The target is an L,D-TPase catalytic domain-containing protein from Actinomycetes.

Target sequence: MRKLGTVIAALALTFGLAAPASASTGTPCSIQDGACLKLSTNEAWLIYNGWVSYGPVPVTHGRPGYETPTGTFQVLRKVRDDWSVPYNAPMPFAVYFTSSGIAFHEGSLSDLSHGCVHLSPEAAVTFFDNLFVGEQVQVVW

Starting nanobody, numbered sequentially along the chain: QLQLVESGGGLVQAGGSMRLSCAASRNIEKYTMGWHRQAPGKQRELVAKIRGTIFSYADSVKGRFTISRDNTKNTVYLQMNSLKVEDTAVYYCAAQLPFGSDTYWGQGTQVTVSS

Here is the predicted structure of the unmutated complex.
């Protein structure tokens, strides 16, 4: 009696997803580390290893004609006591993420900007302290 | 002023391993330290970071690269295993204090992975 065992191994493509493809709980962003910004709701988060570590926090951002751009960027540099020469205004705790000079910084949450992302005093310090150069900044609508 | 010097780069075959070192000119315990890389024609990207006992990695290197540091030697390491051709880049060490404005960069070390 010959053993003819056809084992049809069902190729279970187990979802060996290391991390969710979408945001962890409650953000629209897909990044695993860095900052998430949702322009349509005026909300921002910090994300660490795929989980929200801080936020949502309220923001304001670019006014019509000076829109804060969507996309995925990187933290380029940080300046604790910055100054905007074009607008003659302080930019405390600035975290730059575009080469055109758009940053997170402490600013009015009732006024739209010329592209920068305004944070409350506490949130600005928290973003400044926790974002490292090269970390991702994902901006979605 | 903090100075950073990378070493350990070179040529390696795909599937191989390499360890990069970043020697700092003073104590690094309170810094966030990171490794970045820049492939030809690409934007520099953060590969790994460490602050205290907290660390994270880019998705493209998770499970293959390990960041570590020895505060007594003022040195940060990047152990790179299962190297791929797409890991070919100049690797840079970077440092920042949490509330500091300055970013300190090394001059970089070339890593070339051949097939």
């Amino acid at each position: 009696m010959r053993k003819l065992g056809t084992v049809i191994a069902a190729l279970a493509l187990t979802f060996g997803l290391a991390a969710p493809a979408s945001a962890s709980t409650g953000t629209p962003c897909s990044i695993q580390d860095g900052a998430c910004l949702k322009l349509s709701t005026n909300e921002a988060w910090l994300i660490y290893n795929g989980w929200v570590s801080y936020g949502p926090v309220p923001v304001t951002h670019g006014r019509p004609g000076y829109e804060t751009p969507t996309g995925t960027f990187q933290v380029l540099r940080k300046v604790r006591d910055d100054w905007s020469v074009p607008y003659n205004a302080p930019m405390p705790f600035a975290v730059y993420f575009t080469s055109s000079g758009i940053a997170f910084h402490e600013g009015s949450l009732s006024d739209l900007s010329h592209g920068c992302v305004h944070l409350s005093p506490e949130a600005a310090v928290t973003f400044f302290d926790n974002l490292f150069v090269g970390e991702q900044v994902q901006v979605v609508w | 002023q903090l100075q950073l010097v990378e070493s350990g780069g070179g040529l390696v075959q795909a599937g191989g391993s390499m360890r990069l070192s970043c020697a700092a000119s003073r104590n690094i315990e309170k810094y966030t330290m990171g490794w970045h890389r820049q492939a030809p024609g690409k934007q520099r990207e953060l590969v790994a970071k460490i602050r205290g006992t907290i660390f994270s990695y880019a998705d493209s290197v998770k499970g293959r690269f390990t960041i570590s540091r020895d505060n007594t030697k003022n040195t940060v390491y990047l152990q790179m295993n299962s190297l791929k051709v797409e890991d070919t880049a100049v690797y840079y060490c970077a440092a920042q204090l949490p509330f500091g404005s300055d970013t300190y960069w090394g001059q970089g070390t070339q890593v070339t992975v051949s097939s």

Every structure and outcome here is computed rather than measured, with each replacement judged by how a structure prediction model scores the interface.

The first variant carries G100E in the binder's CDR3, where Gly100 only grazes the target's Lys78 and Phe128. It is superior by the score and becomes the incumbent, the design on which further replacements are made. Glu100 touches the same residues just as lightly. Its negative charge may complement Lys78 from a distance, though no salt bridge appears.

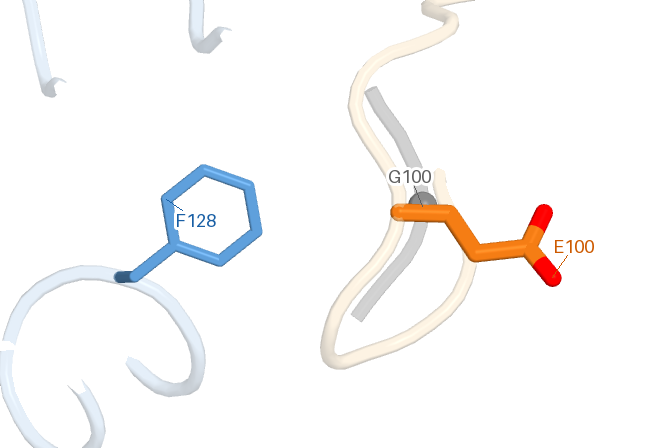
G100E beside the target's Phe128, with the old side chain in gray, the new one in orange and target residues in blue. Only one of the repeated predictions is pictured each time, with dashes for its possible hydrogen bonds; the text counts only contacts that most of the models share.

In CDR2, S56W replaces a serine that hydrogen-bonds to the target's Asp33 and rests against Tyr48. By the score, this variant is far inferior, and the model cannot place it on the target with confidence. Tryptophan removes the serine hydroxyl and probably needs more room than the site offers.

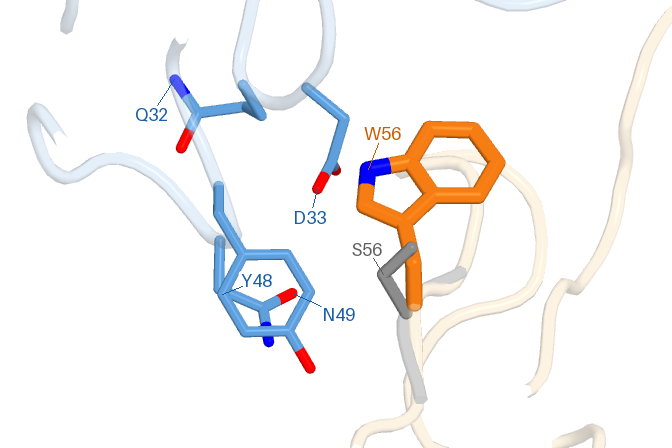
S56W laid onto the incumbent's pose, with the target's Gln32, Asp33, Tyr48 and Asn49.

Pro98 in CDR3 makes only glancing contact with the target's Asp129, and P98H turns it into histidine. The result is far inferior to the incumbent, with no reliable binding arrangement. Proline restricts the backbone, so its job may be to shape the loop for its neighbors.

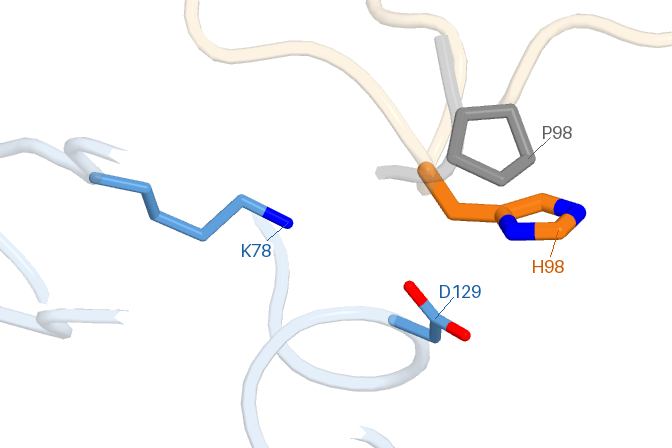
P98H with the target's Lys78 and Asp129.

Y57L puts leucine in place of a CDR2 tyrosine that brushes the target's Asp33. The score is essentially unchanged, and Tyr57 stays. Leu57 lightly touches Asp33 and Asn49, suggesting a peripheral position where the aromatic ring adds little.

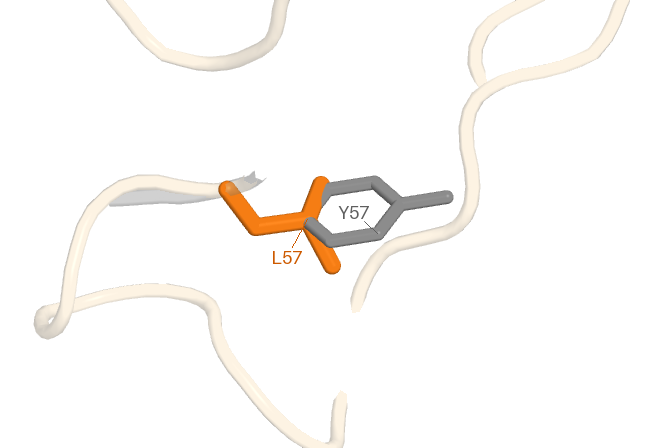
Y57L, with no target residue close enough to be drawn.

Over in CDR1, K30H changes a lysine that has no consistent contact with the target. This variant comes out about level with the incumbent and is not kept. His30 does not engage the target either, which likely explains the indifference.

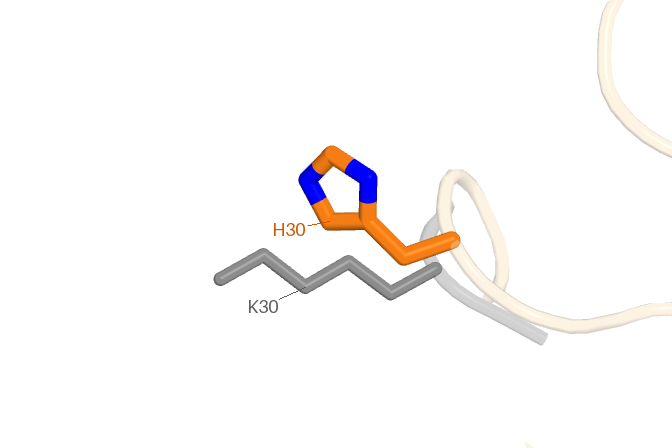
K30H, with no target residue near enough to show.

Q96H alters CDR3 where Gln96 lies against the target's Phe132. It proves far inferior by the score, and the predicted complex becomes uncertain. Histidine can form hydrogen bonds too, but its rigid ring may not fit where a flexible glutamine does.

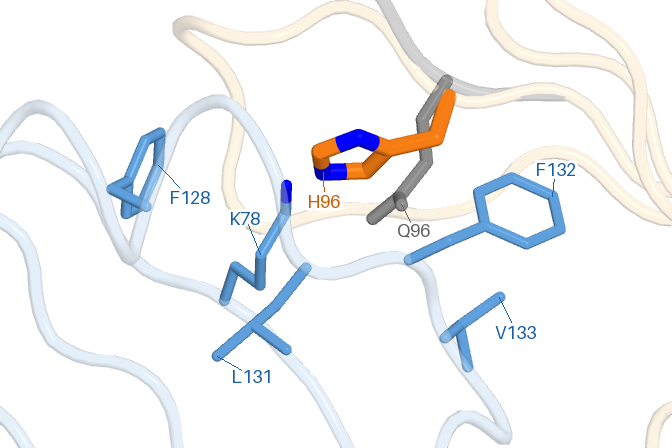
Q96H overlaid on the incumbent's pose, among the target's Lys78, Phe128, Leu131, Phe132 and Val133.

The replacement G34R gives a long, charged side chain to a CDR1 glycine that just reaches the target's Phe132 and Val133. The variant is inferior by a wide margin and has no dependable placement. Glycine may be leaving space for those hydrophobic residues, space that arginine would crowd.

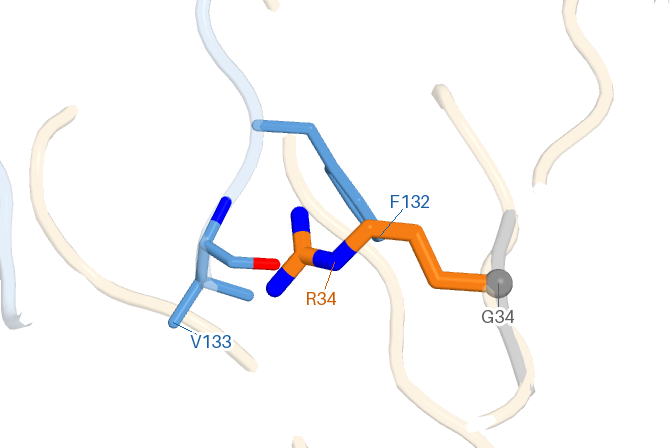
G34R set on the incumbent's pose, next to the target's Phe132 and Val133.

Q96R tries arginine in place of the binder's Gln96, the glutamine resting on the target's Phe132. The score rates it far inferior, and no convincing complex emerges. Arginine may be too long for the site, and its charge could be unwelcome near the target's Lys78.

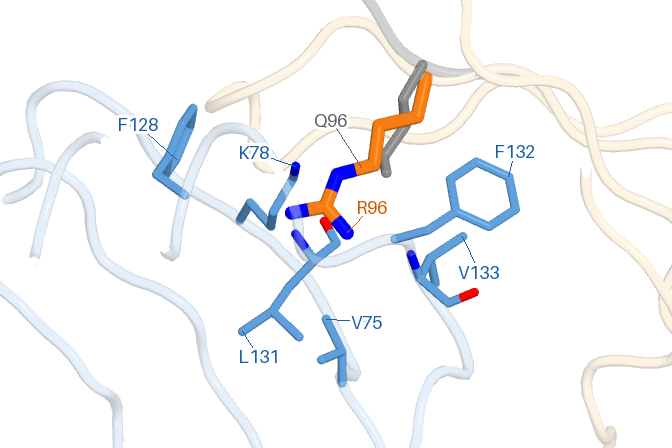
Q96R superimposed on the incumbent's pose, with the target's Val75, Lys78, Phe128, Leu131, Phe132 and Val133.

Thr32 in CDR1 also sits against the target's Phe132, and T32W greatly enlarges it. The outcome is roughly a tie, so the incumbent keeps threonine. Trp32 retains the Phe132 contact, leans on the target's Asn130 and hydrogen-bonds to the backbone of Asp129. Meanwhile, the binder's Arg51 loses its own bond to that backbone, so the gain and loss may cancel.

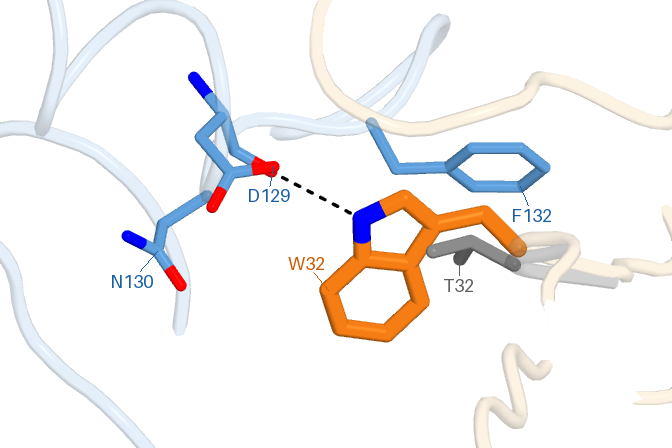
T32W alongside the target's Asp129, Asn130 and Phe132.

With E100F, phenylalanine replaces the CDR3 glutamate that skims the target's Lys78 and Phe128. This variant is far inferior by the score and cannot be positioned confidently. The light contacts do not explain so large a drop. Since glycine is tolerated and glutamate preferred, the position may be an exposed one that suits a bulky hydrophobic ring poorly.

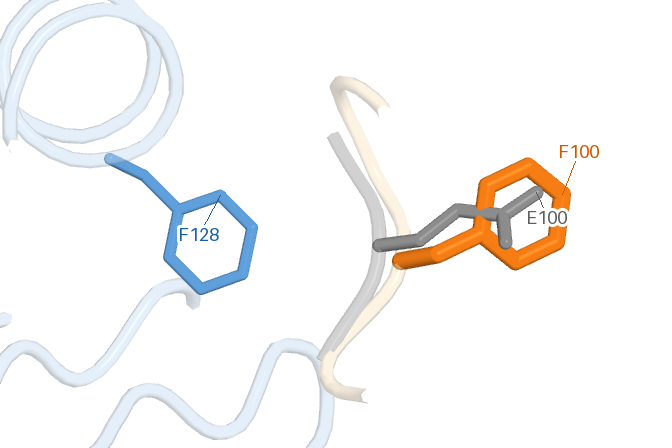
E100F near the target's Phe128.

I54S exchanges a CDR2 isoleucine, packed against the target's Tyr48, for a small polar residue. The variant is superior by the score and takes over as the incumbent, carrying both G100E and I54S. Ser54 hardly touches Tyr48, so its contacts do not account for the gain. Serine may suit a partly exposed loop better, or let its neighbors settle more comfortably.

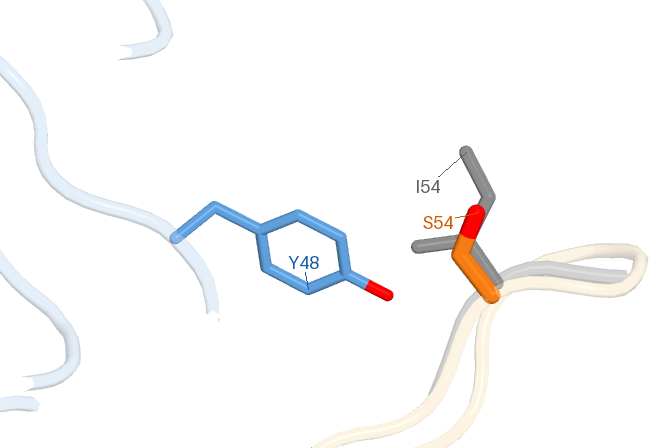
I54S beside the target's Tyr48.

Q96H is now made in this new incumbent, where the binder's Gln96 contacts the target's Phe132 and Val133 and hydrogen-bonds to the Val133 backbone. Once again histidine is far inferior, leaving the binding mode unresolved. The repeat suggests a local mismatch, perhaps because the ring cannot reproduce the reach and geometry of glutamine's amide.

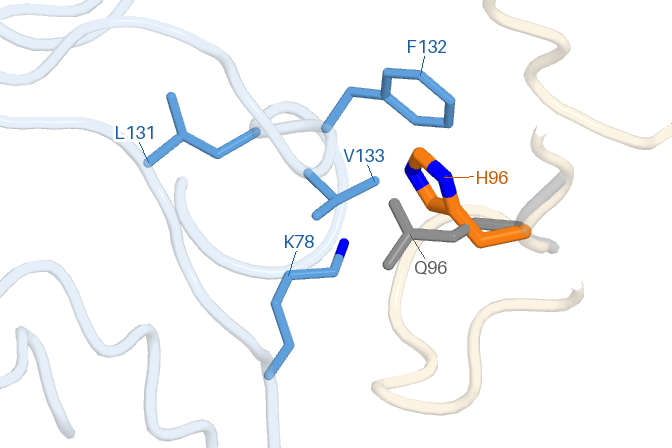
Q96H laid over the incumbent's pose, with the target's Lys78, Leu131, Phe132 and Val133.

Q96M swaps the same glutamine, with its packing and its bond to the target's Val133 backbone, for methionine. By the score it is far inferior, and the model finds no trustworthy arrangement. Methionine is flexible and similar in size but has no amide. Taken with histidine and arginine, this suggests that the site needs both glutamine's shape and its hydrogen-bonding chemistry.

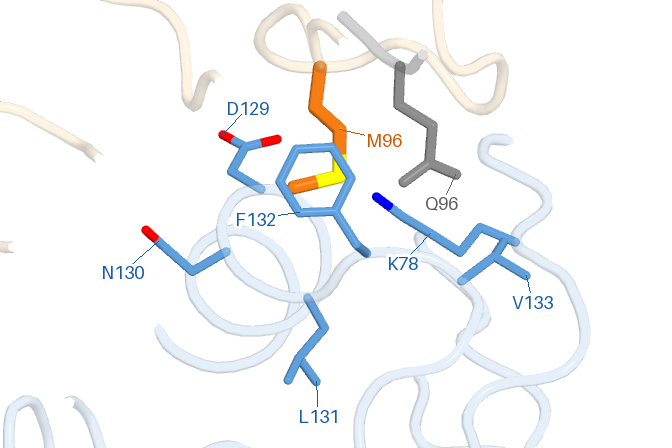
Q96M among the target's Lys78, Asp129, Asn130, Leu131, Phe132 and Val133.

Arg51 in CDR2 forms a salt bridge with the target's Asp129 and a hydrogen bond to that residue's backbone. Its replacement, R51H, gives a far inferior score and an uncertain complex. Histidine is shorter and mostly neutral, so it probably cannot maintain this pairing.

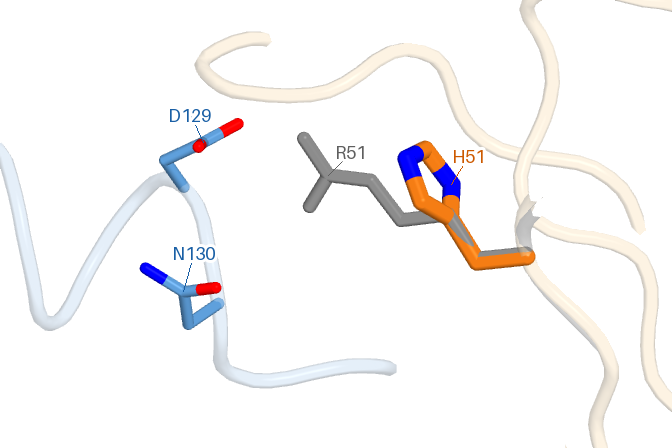
R51H placed on the incumbent's pose, by the target's Asp129 and Asn130.

R51Q offers glutamine instead of the arginine that holds the target's Asp129 by side chain and backbone. This too is inferior by a large margin, with no secure placement. Glutamine can donate hydrogen bonds but cannot form a salt bridge, so both variants point toward a need for arginine's charge and length.

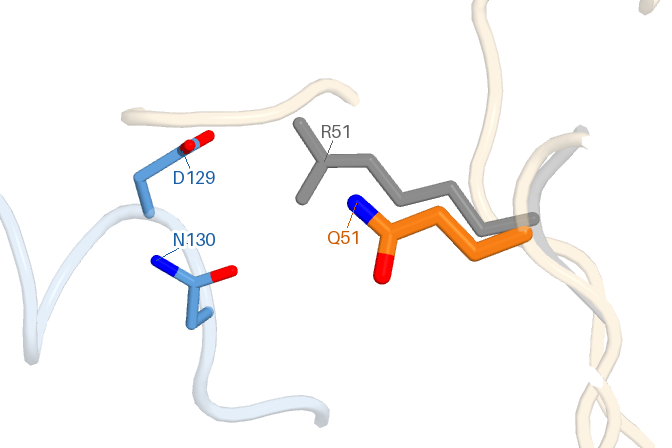
R51Q overlaid on the incumbent's pose, with the target's Asp129 and Asn130.

At the base of CDR3, A94F enlarges an alanine in faint contact with the target's Phe132 and Val133. The variant scores as far inferior, and its position on the target is unclear. As with the binder's Gly34, a small residue probably leaves room for the target's side chains.

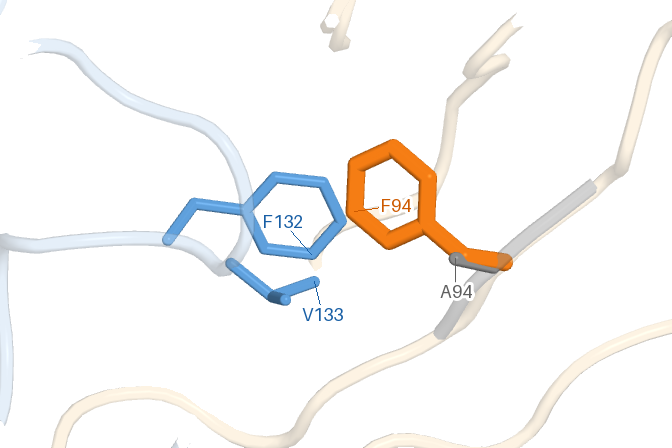
A94F superimposed on the incumbent's pose, beside the target's Phe132 and Val133.

T103M lengthens a CDR3 threonine that rests on the target's Val133. It is inferior by the score, and Thr103 stays. Met103 contacts both Phe132 and Val133, but the binder's Gln96 gives up its packing and backbone bond with Val133 and bonds to the target's Lys78 instead. The backbone of the binder's Arg44 also loses its hydrogen bond to the target's Gln74. The added packing seems not to repay these disruptions.

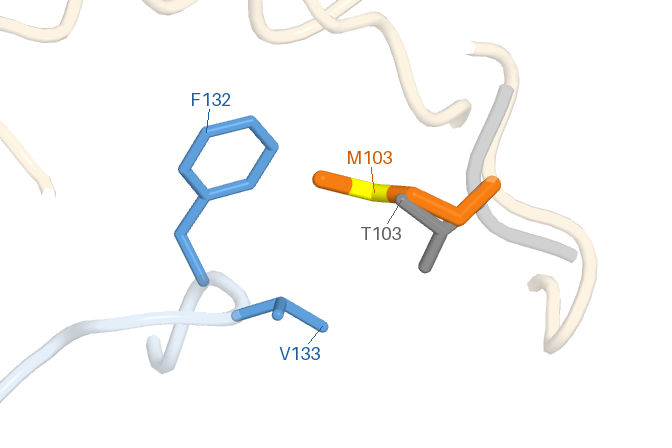
T103M with the target's Phe132 and Val133.

The best design overall carries G100E and I54S. It is far superior to the starting nanobody by the score, and its predicted interface is moderately confident.

Final sequence: QLQLVESGGGLVQAGGSMRLSCAASRNIEKYTMGWHRQAPGKQRELVAKIRGTSFSYADSVKGRFTISRDNTKNTVYLQMNSLKVEDTAVYYCAAQLPFESDTYWGQGTQVTVSS

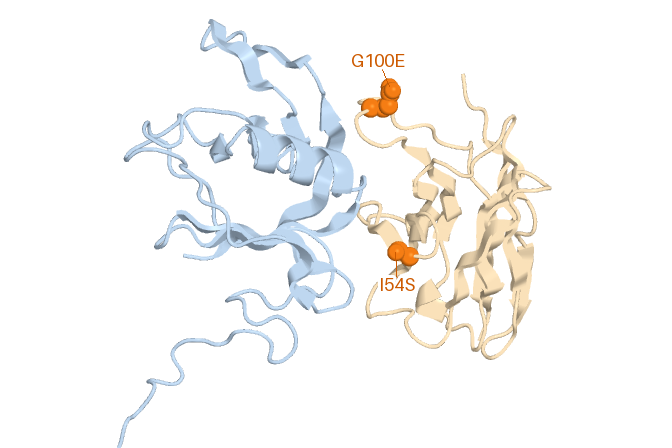
The whole final complex, with the target in pale blue, the binder in pale orange and the side chains changed by G100E and I54S as orange spheres.

The predictions favor a binder that fits closely around the target's Phe132 and Val133. The binder's Thr32, His36, Leu46, Lys49, Gln96, Thr103 and Trp105 surround this hydrophobic pair, with His36 and Gln96 hydrogen-bonding to the Val133 backbone. Glutamine is strongly preferred at binder position 96 over histidine, arginine or methionine. Positions 34 and 94 appear to need small residues, and threonine suits 103 better than methionine.

Around that center, the predictions favor specific polar partners: arginine at binder position 51 for the target's Asp129, and a small hydroxyl side chain at 56 for its Asp33. The modelled interface also links the binder's Lys49 to the target's Glu135, Gln43 and Arg44 to its Gln74, Phe55 to its Tyr48 and Asn49, and Phe99 and Ser101 to its Arg80, although no variant tests those binder positions.

At the edges, serine at binder position 54 and glutamate at 100 are favored, while the replacements tried at 30, 32 and 57 make little difference. For predicted binding, the things to avoid are bulk at 34, 56 or 94, phenylalanine at 100, and the loss of Arg51, Gln96 or Pro98. Light contact alone is a poor reason to enlarge a residue against this target.